# Mutating a nanobody against bacterial xanthine phosphoribosyltransferase

The target is a bacterial xanthine phosphoribosyltransferase: MSKVKVRLEFHTISARLRELKLPEVDVVVGIARGGIVPASMVAHQLGVPLVLLHLNYRDDHNRPQRPQPQLLQPIPFDPTGKRVLLVDDVSVTGATLQAAQTYLKGATLTTLTLKGKADLVLFPEVHDCVDWPWRVE

The starting binder is a nanobody: QVQLQESGGGLVQAGGSLRLSCAASGSIDDYNAMGWYRQAPGKEREFVAAILWSGQPYYADSVKGRFTISRDNAKNTVYLQMNSLKPEDTAVYYCAVARNLYSEPEYWGQGTQVTVSS

Here is the predicted structure of the unmutated complex.
Amino acid sequence: MSKVKVRLEFHTISARLRELKLPEVDVVVGIARGGIVPASMVAHQLGVPLVLLHLNYRDDHNRPQRPQPQLLQPIPFDPTGKRVLLVDDVSVTGATLQAAQTYLKGATLTTLTLKGKADLVLFPEVHDCVDWPWRVE
Amino acid sequence: QVQLQESGGGLVQAGGSLRLSCAASGSIDDYNAMGWYRQAPGKEREFVAAILWSGQPYYADSVKGRFTISRDNAKNTVYLQMNSLKPEDTAVYYCAVARNLYSEPEYWGQGTQVTVSS
Repeated sequence: MSKVKVRLEFHTISARLRELKLPEVDVVVGIARGGIVPASMVAHQLGVPLVLLHLNYRDDHNRPQRPQPQLLQPIPFDPTGKRVLLVDDVSVTGATLQAAQTYLKGATLTTLTLKGKADLVLFPEVHDCVDWPWRVE
Repeated sequence: QVQLQESGGGLVQAGGSLRLSCAASGSIDDYNAMGWYRQAPGKEREFVAAILWSGQPYYADSVKGRFTISRDNAKNTVYLQMNSLKPEDTAVYYCAVARNLYSEPEYWGQGTQVTVSS
């Protein structure tokens, strides 16, 4: 039996996203790769620019307080004074969201995930693993 | 089911302080927000403050700088520290649990009266 327990279709995700009351923001920032699709959906819904962060998370060092995720490409905007919606698909520990926040200093941040723990969570009731409709093998 | 029990209301003079508590029983794992609404006589219930599981607080403009919301995850309890109280803060204060910030609350407490005398 597969470990994938819950399927969420695009139309279900889209409908839930339209129900969600979002703050006014200047830009949506998606954390690649899991955040690309949900960030694209919400940026389109809000009519604001989309920026992607590509982080290289490495945990092969015994330095847990050091920033392990590293930005692979420069941030293409000045985050100071901007209202940012930071989007990922899942946040279990918050570590990836926290790492991304260090590159967005000076912004007013709200975090959004589809599942797990964030400021806004699209499916807070879903605790099992999810087979996202955009998943690639 | 979630049950919410408020405490800490009462009568206080303007400029004074009160601390409200709301204890949740039952599982709240499906809900991302806990917070406070209030309703003065003859008025609609209005948002006061909320705190997300992440610890991020949000406030209505009318209470920013005067009220502080906090959460004790071990006790499944949220607190509202209300300082510099004004007669306009007089209301029944309701604890609420919602799926997300500004979502319609799915569970409400019974309310606790706060009365601020001038």

Residues are numbered sequentially along each chain, without an antibody numbering scheme. All structures and binding effects here are predictions from modelled interfaces, not measurements.

The starting site centres on a target loop running through Ala118, Asp119, Leu120 and Val121. In the binder's CDR1, Asn32 hydrogen-bonds to this loop's backbone, while Asp30 meets target Glu125 and His127. Leu52 in CDR2 rests on target Asp119. From CDR3, Arg99, Asn100 and Tyr102 reach target Pro124, Val121 and Lys21, respectively.

Each mutant is built on and compared with the baseline, the best design so far. All mutations are in the binder.

## 1. N100S/Y102G

N100S/Y102G yields a binder predicted to grip the target less firmly than the baseline. In CDR3, Asn100 packs against target Leu20, Leu120 and Val121 and hydrogen-bonds to the Val121 backbone, while Tyr102 leans on target Lys21. The mutant cannot be placed reliably. Shrinking both side chains may remove too much contact surface from this design, so the starting sequence stays.

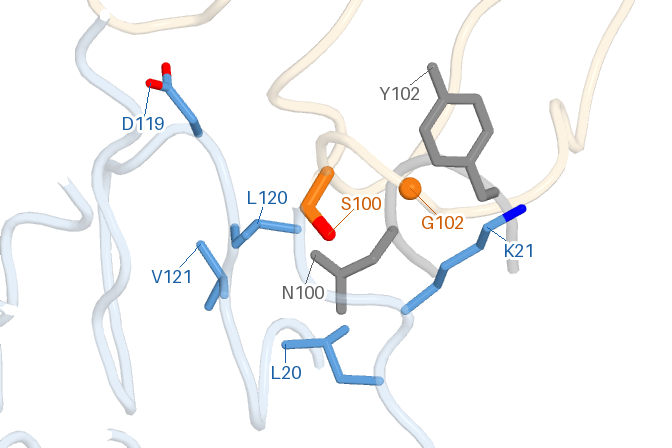
N100S/Y102G near target Leu20, Lys21 and Asp119 to Val121, with old side chains gray, new ones orange and target residues blue. Dashes in these pictures mark polar contacts in a single prediction; only those that persist from model to model count as bonds in the text.

## 2. M34K/P57T

After M34K/P57T, the binder is predicted to bind tighter. Neither position 34 in CDR1 nor 57 in CDR2 holds a steady target contact before or after, but the pose shifts. Binder Trp53 now packs on target Gly94 and Leu97, and the Ser54 backbone hydrogen-bonds to target Asp119.

Binder Asp30 leaves target Glu125, Asn100 leaves target Leu20, and Arg99 escapes the like charge of target Arg16. The benefit seems indirect, perhaps through loop shape, and cannot be assigned to either mutation. Both enter the baseline.

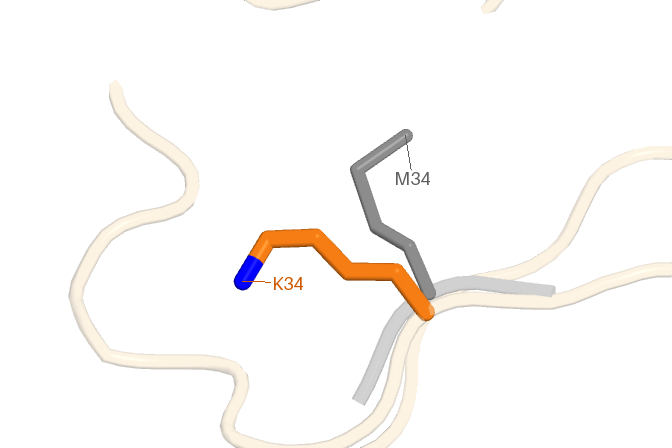
M34K, with no target residue close enough to draw.

## 3. S54N/Y58D

Compared with the baseline, the binder carrying S54N/Y58D shows a large predicted loss of affinity. In CDR2, Ser54 hydrogen-bonds to target Asp119 through both backbone and side chain, and Tyr58 hydrogen-bonds to target Thr110. No dependable pose emerges for the mutant. Asparagine may not reproduce serine's compact geometry, and aspartate lacks tyrosine's reach. Neither is kept.

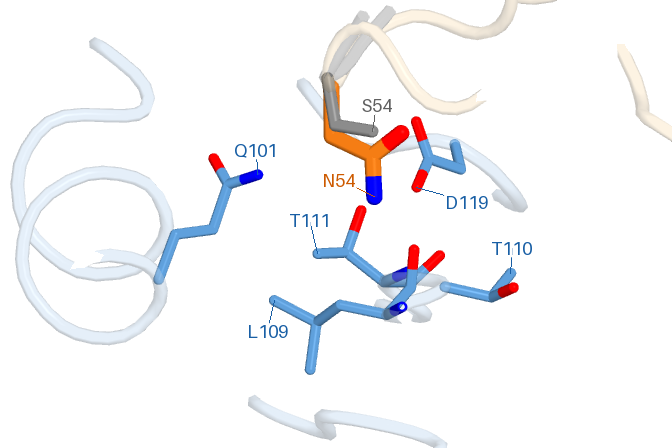
S54N beside target Gln101, Leu109, Thr110, Thr111 and Asp119.

## 4. Y102G

Next is the binder carrying Y102G, which is predicted to underperform the baseline by a wide margin. Tyr102 lies across target Lys21, Leu22 and Pro23, and without it the binder's placement becomes uncertain. Glycine removes the ring and makes CDR3 more flexible, which this particular baseline apparently cannot absorb. Tyr102 stays.

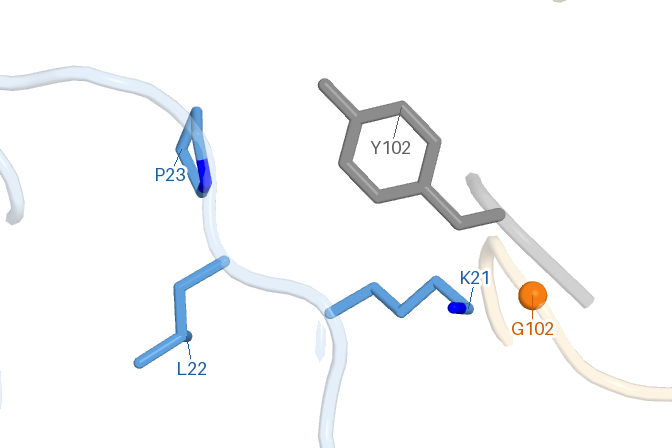
Y102G beside target Lys21, Leu22 and Pro23.

## 5. L52F/N100S

L52F/N100S gives a binder expected to hold the target far less firmly. Leu52 packs on target Asp119, while Asn100 touches target Leu120 and hydrogen-bonds to the Val121 backbone. The pair changes side-chain size at two points along the same target loop. With no trustworthy pose, the cause is unresolved, and the baseline stands.

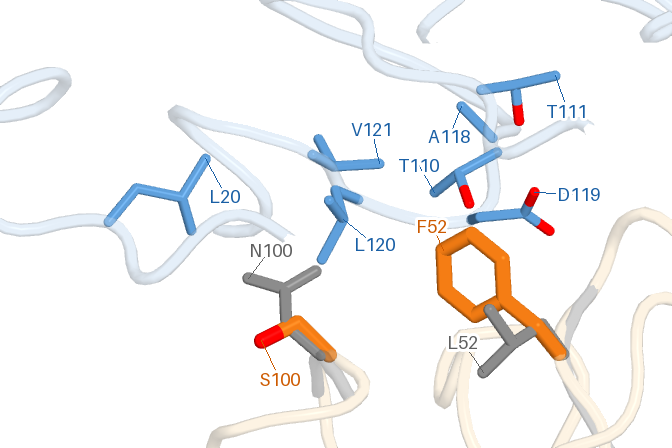
L52F/N100S near target Thr110, Thr111 and Ala118 to Val121.

## 6. L52F/Q56L

After L52F/Q56L, the binder is predicted to bind more loosely. Leu52 sits on target Asp119, and Gln56, also in CDR2, only grazes target Thr108 and Leu109. The mutations add an aromatic ring and remove a polar amide, but the mutant has no clear placement, and the old contacts do not explain the loss. The pair is dropped.

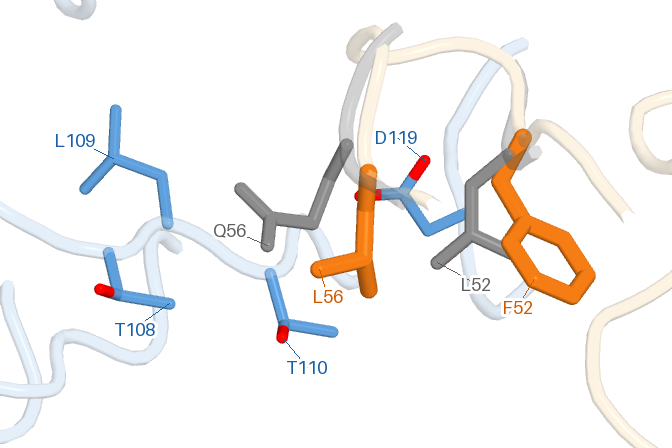
L52F/Q56L near target Thr108, Leu109, Thr110 and Asp119.

## 7. L52T/S54I

Relative to the baseline, L52T/S54I brings a steep drop in predicted affinity. Both original residues engage target Asp119, and the mutant finds no convincing pose. Threonine offers less packing surface than leucine, while isoleucine puts a branched hydrocarbon where a hydroxyl meets the target's acid. Either could disturb this contact, and neither is retained.

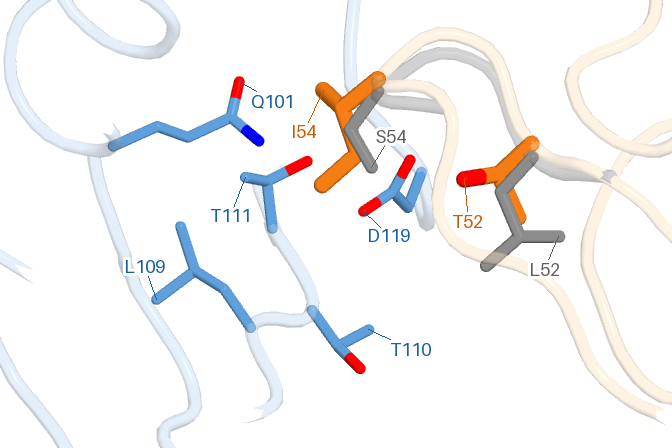
L52T/S54I near target Gln101, Leu109 to Thr111 and Asp119.

## 8. N100D

The binder carrying N100D roughly matches the baseline in predicted binding. Asp100 still packs on target Leu120 but loses the hydrogen bond to the Val121 backbone, possibly because a carboxylate cannot donate one as an amide can.

New contacts may compensate: binder Asn32 bonds to the target Ala118 backbone, the Ser54 backbone bonds to target Gln101, and Gln56 packs on target Thr108. With no clear gain, Asn100 stays.

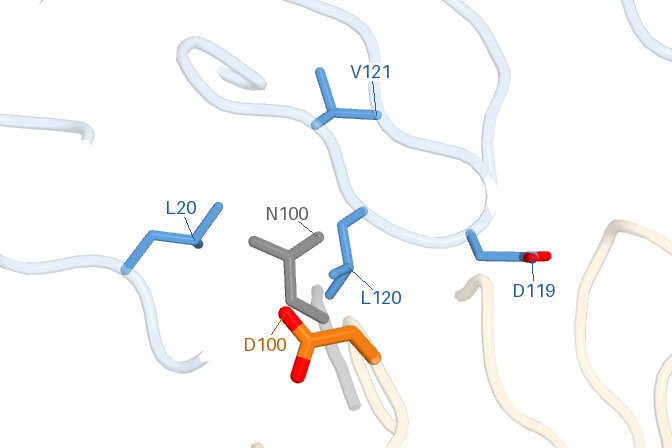
N100D beside target Leu20, Asp119, Leu120 and Val121.

## 9. R99K/L101Y

R99K/L101Y yields a binder with a much weaker predicted grip. In CDR3, Arg99 packs on target Pro124 and Leu101 brushes target Leu120. Lysine keeps the charge but loses the flat guanidinium group, and tyrosine adds bulk beside the target loop. The mutant's pose is too uncertain to show which matters. Both are discarded.

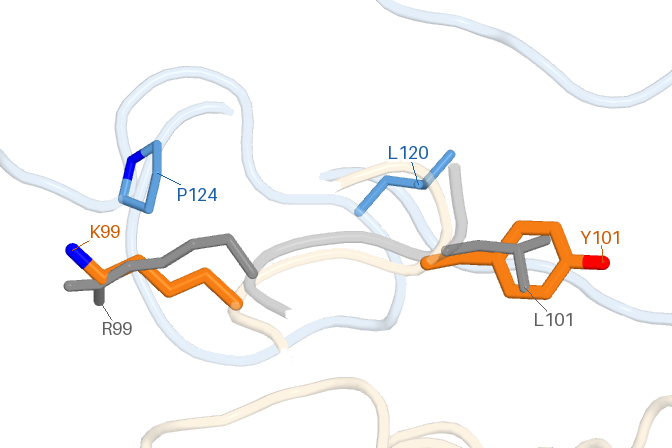
R99K/L101Y beside target Leu120 and Pro124.

## 10. Q56L/N100S

After Q56L/N100S, the binder is expected to bind tighter. Where Gln56 skims target Thr108 and Leu109, Leu56 packs on Thr110, whose methyl group suits a nonpolar partner. Ser100 keeps the hydrogen bond to the target Val121 backbone and packs on Val121 instead of Leu120.

Binder Asn32 gains bonds to the target Gly116 and Ala118 backbones and packs on Ala118, while Tyr58 loses its bond to target Thr110. Closer seating against the loop may explain the gain. Both mutations appeared in poorer mutants, so their partners seem to matter. Together they join the baseline.

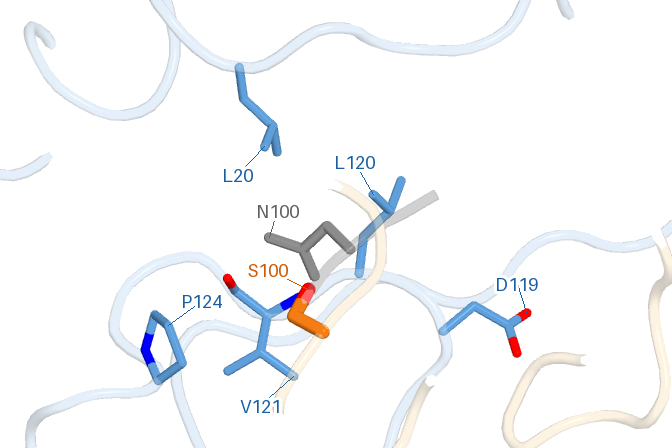
N100S near target Leu20, Asp119 to Val121 and Pro124.

## 11. S54R/Y58H

Against the baseline, the binder carrying S54R/Y58H shows a large loss of computed affinity. Ser54 still bonds to target Asp119, whereas Tyr58 now makes only glancing contact with target Thr110. The mutant lacks a credible pose. Arginine complements aspartate in charge but may be too long for a site that serine fits. The baseline is unchanged.

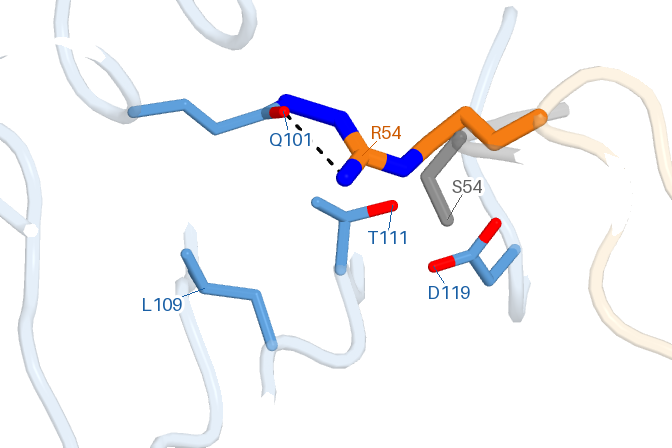
S54R beside target Gln101, Leu109, Thr111 and Asp119.

## 12. S54E/L101A

The binder carrying S54E/L101A is predicted to fall far short of the baseline. Like Ser54, Leu101 now hydrogen-bonds to target Asp119, in its case backbone to backbone, and it packs on target Leu120. Glutamate would bring a negative charge up to Asp119, and alanine would give up hydrophobic packing. No reliable pose confirms either explanation, and the pair is set aside.

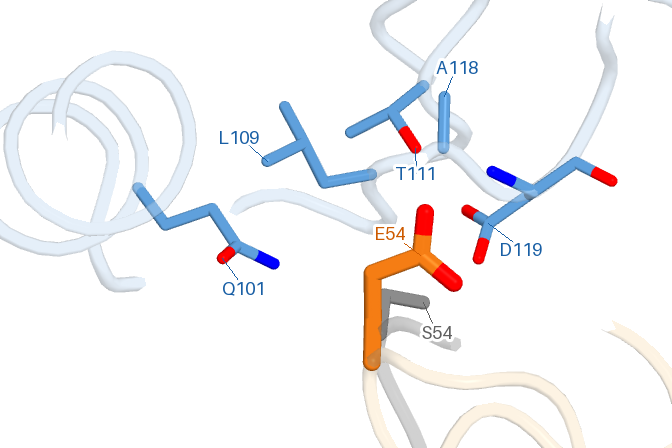
S54E beside target Gln101, Leu109, Thr111, Ala118 and Asp119.

## 13. N32R/S54A

N32R/S54A produces a binder modelled as gripping far less firmly. Asn32 bonds to the target Gly116 and Ala118 backbones and packs on Lys117 and Ala118. Arginine is much longer and would put positive charge near that lysine, while alanine removes the Ser54 hydroxyl that meets target Asp119. The mutant's position is poorly defined, plausibly because both polar anchors are disturbed. Neither change is kept.

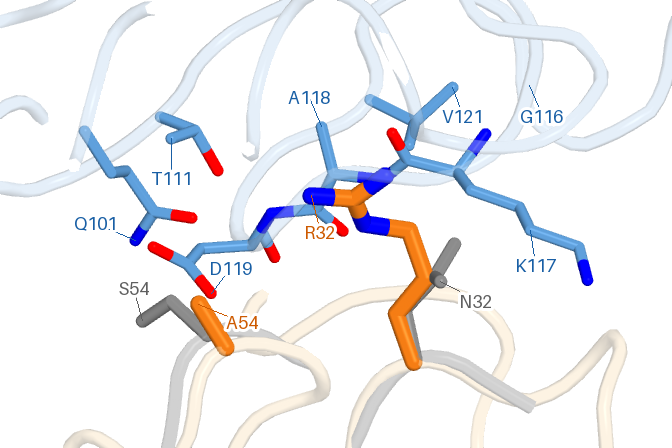
N32R/S54A near target Gly116 to Asp119 and Val121.

## 14. S54K/L101F

After S54K/L101F, the binder is predicted to bind much more loosely, with no settled pose. Lysine replaces the short hydroxyl contact to target Asp119 with a long, flexible cation. Phenylalanine remains hydrophobic but is broader than the leucine against target Leu120. Crowding at either position is plausible, and the baseline holds.

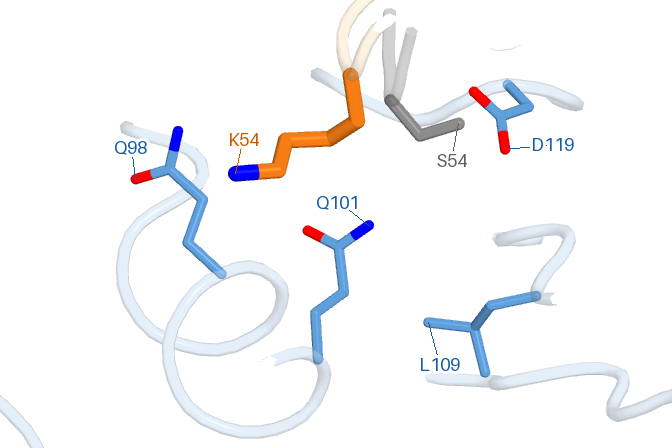
S54K beside target Gln98, Gln101, Leu109 and Asp119.

## 15. L52F/Y58E

Compared with the baseline, the binder carrying L52F/Y58E shows a predicted gain in affinity. Phe52 packs on target Asp119 as leucine did, and Glu58 gives up tyrosine's marginal touch on target Thr110. Binder Ser100 gains a hydrogen bond to the target Asp119 backbone but stops packing on Val121.

The ring may fit better in this background than in mutants 5 and 6, though its effect cannot be separated from that of Glu58. Both are carried forward.

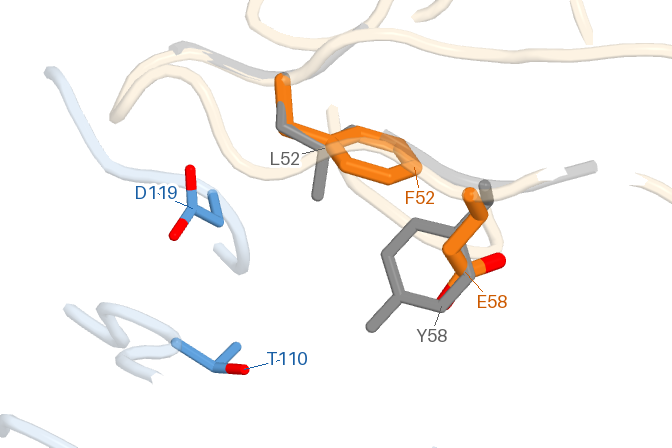
L52F/Y58E near target Thr110 and Asp119.

## 16. Y102G

The binder carrying Y102G is predicted to outperform the current baseline. Tyr102 packs on target Lys21 and Leu120, while glycine makes no lasting contact. Elsewhere, binder Leu56 gains packing on target Asp119 and Ser100 regains it on target Val121.

The same mutation was very costly in mutant 4. With four other positions since changed, the binder may no longer need the ring's support, and removing it may let CDR3 settle against the target loop. Gly102 enters the baseline.

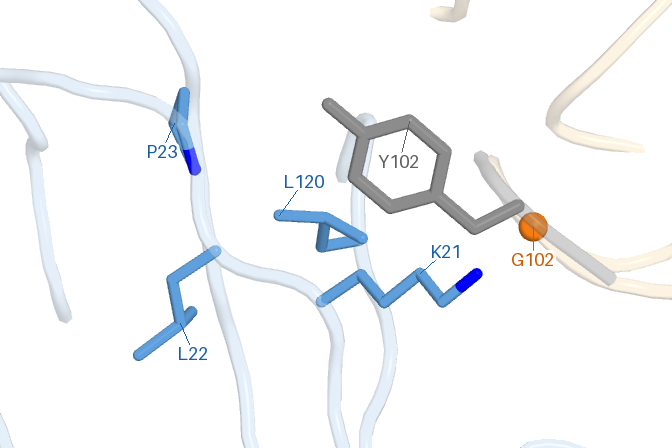
Y102G near target Lys21, Leu22, Pro23 and Leu120.

## 17. F52H/S54A

F52H/S54A yields a binder predicted to grip far less firmly than the baseline. Both original residues meet target Asp119. Histidine offers a smaller, more polar ring, and alanine, though small enough to fit, has no hydroxyl to bond with the acid. The mutant cannot be positioned with confidence, so Phe52 and Ser54 stay.

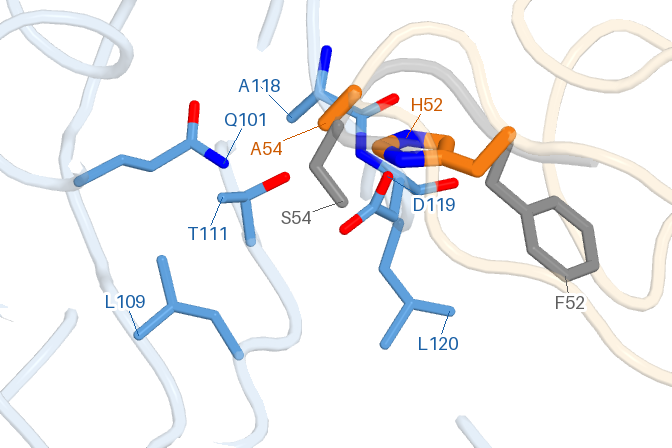
F52H/S54A near target Gln101, Thr111, Ala118, Asp119 and Leu120.

## The final design

The best design is mutant 16, carrying M34K/L52F/Q56L/P57T/Y58E/N100S/Y102G: QVQLQESGGGLVQAGGSLRLSCAASGSIDDYNAKGWYRQAPGKEREFVAAIFWSGLTEYADSVKGRFTISRDNAKNTVYLQMNSLKPEDTAVYYCAVARSLGSEPEYWGQGTQVTVSS

Its predicted binding is far better than the starting nanobody's, although the modelled interface is only moderately confident.

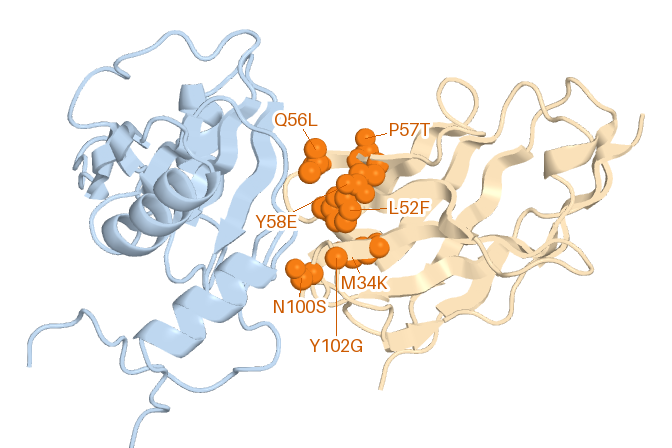
The final complex, with the target pale blue, the binder pale orange and side chains that differ from the start as orange spheres.

## What this target wants

The predictions favor a binder built around target Asp119 and the exposed backbone from Gly116 to Val121. Short polar side chains suit this loop: binder Asn32 bonds to the Gly116 and Ala118 backbones, Ser100 to those of Asp119 and Val121, and Ser54 to Asp119. Binder Trp53 and Leu101 add hydrogen bonds to Asp119 through their own backbones.

Around this polar core, the models favor hydrophobic packing. Binder Trp53 covers target Gly94, Leu97, Gln98, Lys117 and Ala118. Phe52 rests on target Asp119, Leu56 on Thr110 and Asp119, and Leu101 on Asp119 and Leu120. Binder Arg99 packs on target Pro124.

The predictions argue most consistently against replacing Ser54, whether with a charged, bulkier or hydroxyl-free residue, and also against shrinking or enlarging Leu101. Every such mutant fares far worse, though each carries a second mutation. Other preferences depend on context: Phe52, Leu56, Ser100 and Gly102 all appear in poorer mutants as well as in the best one, with glycine at 102 favored only once positions 52, 56, 58 and 100 have changed.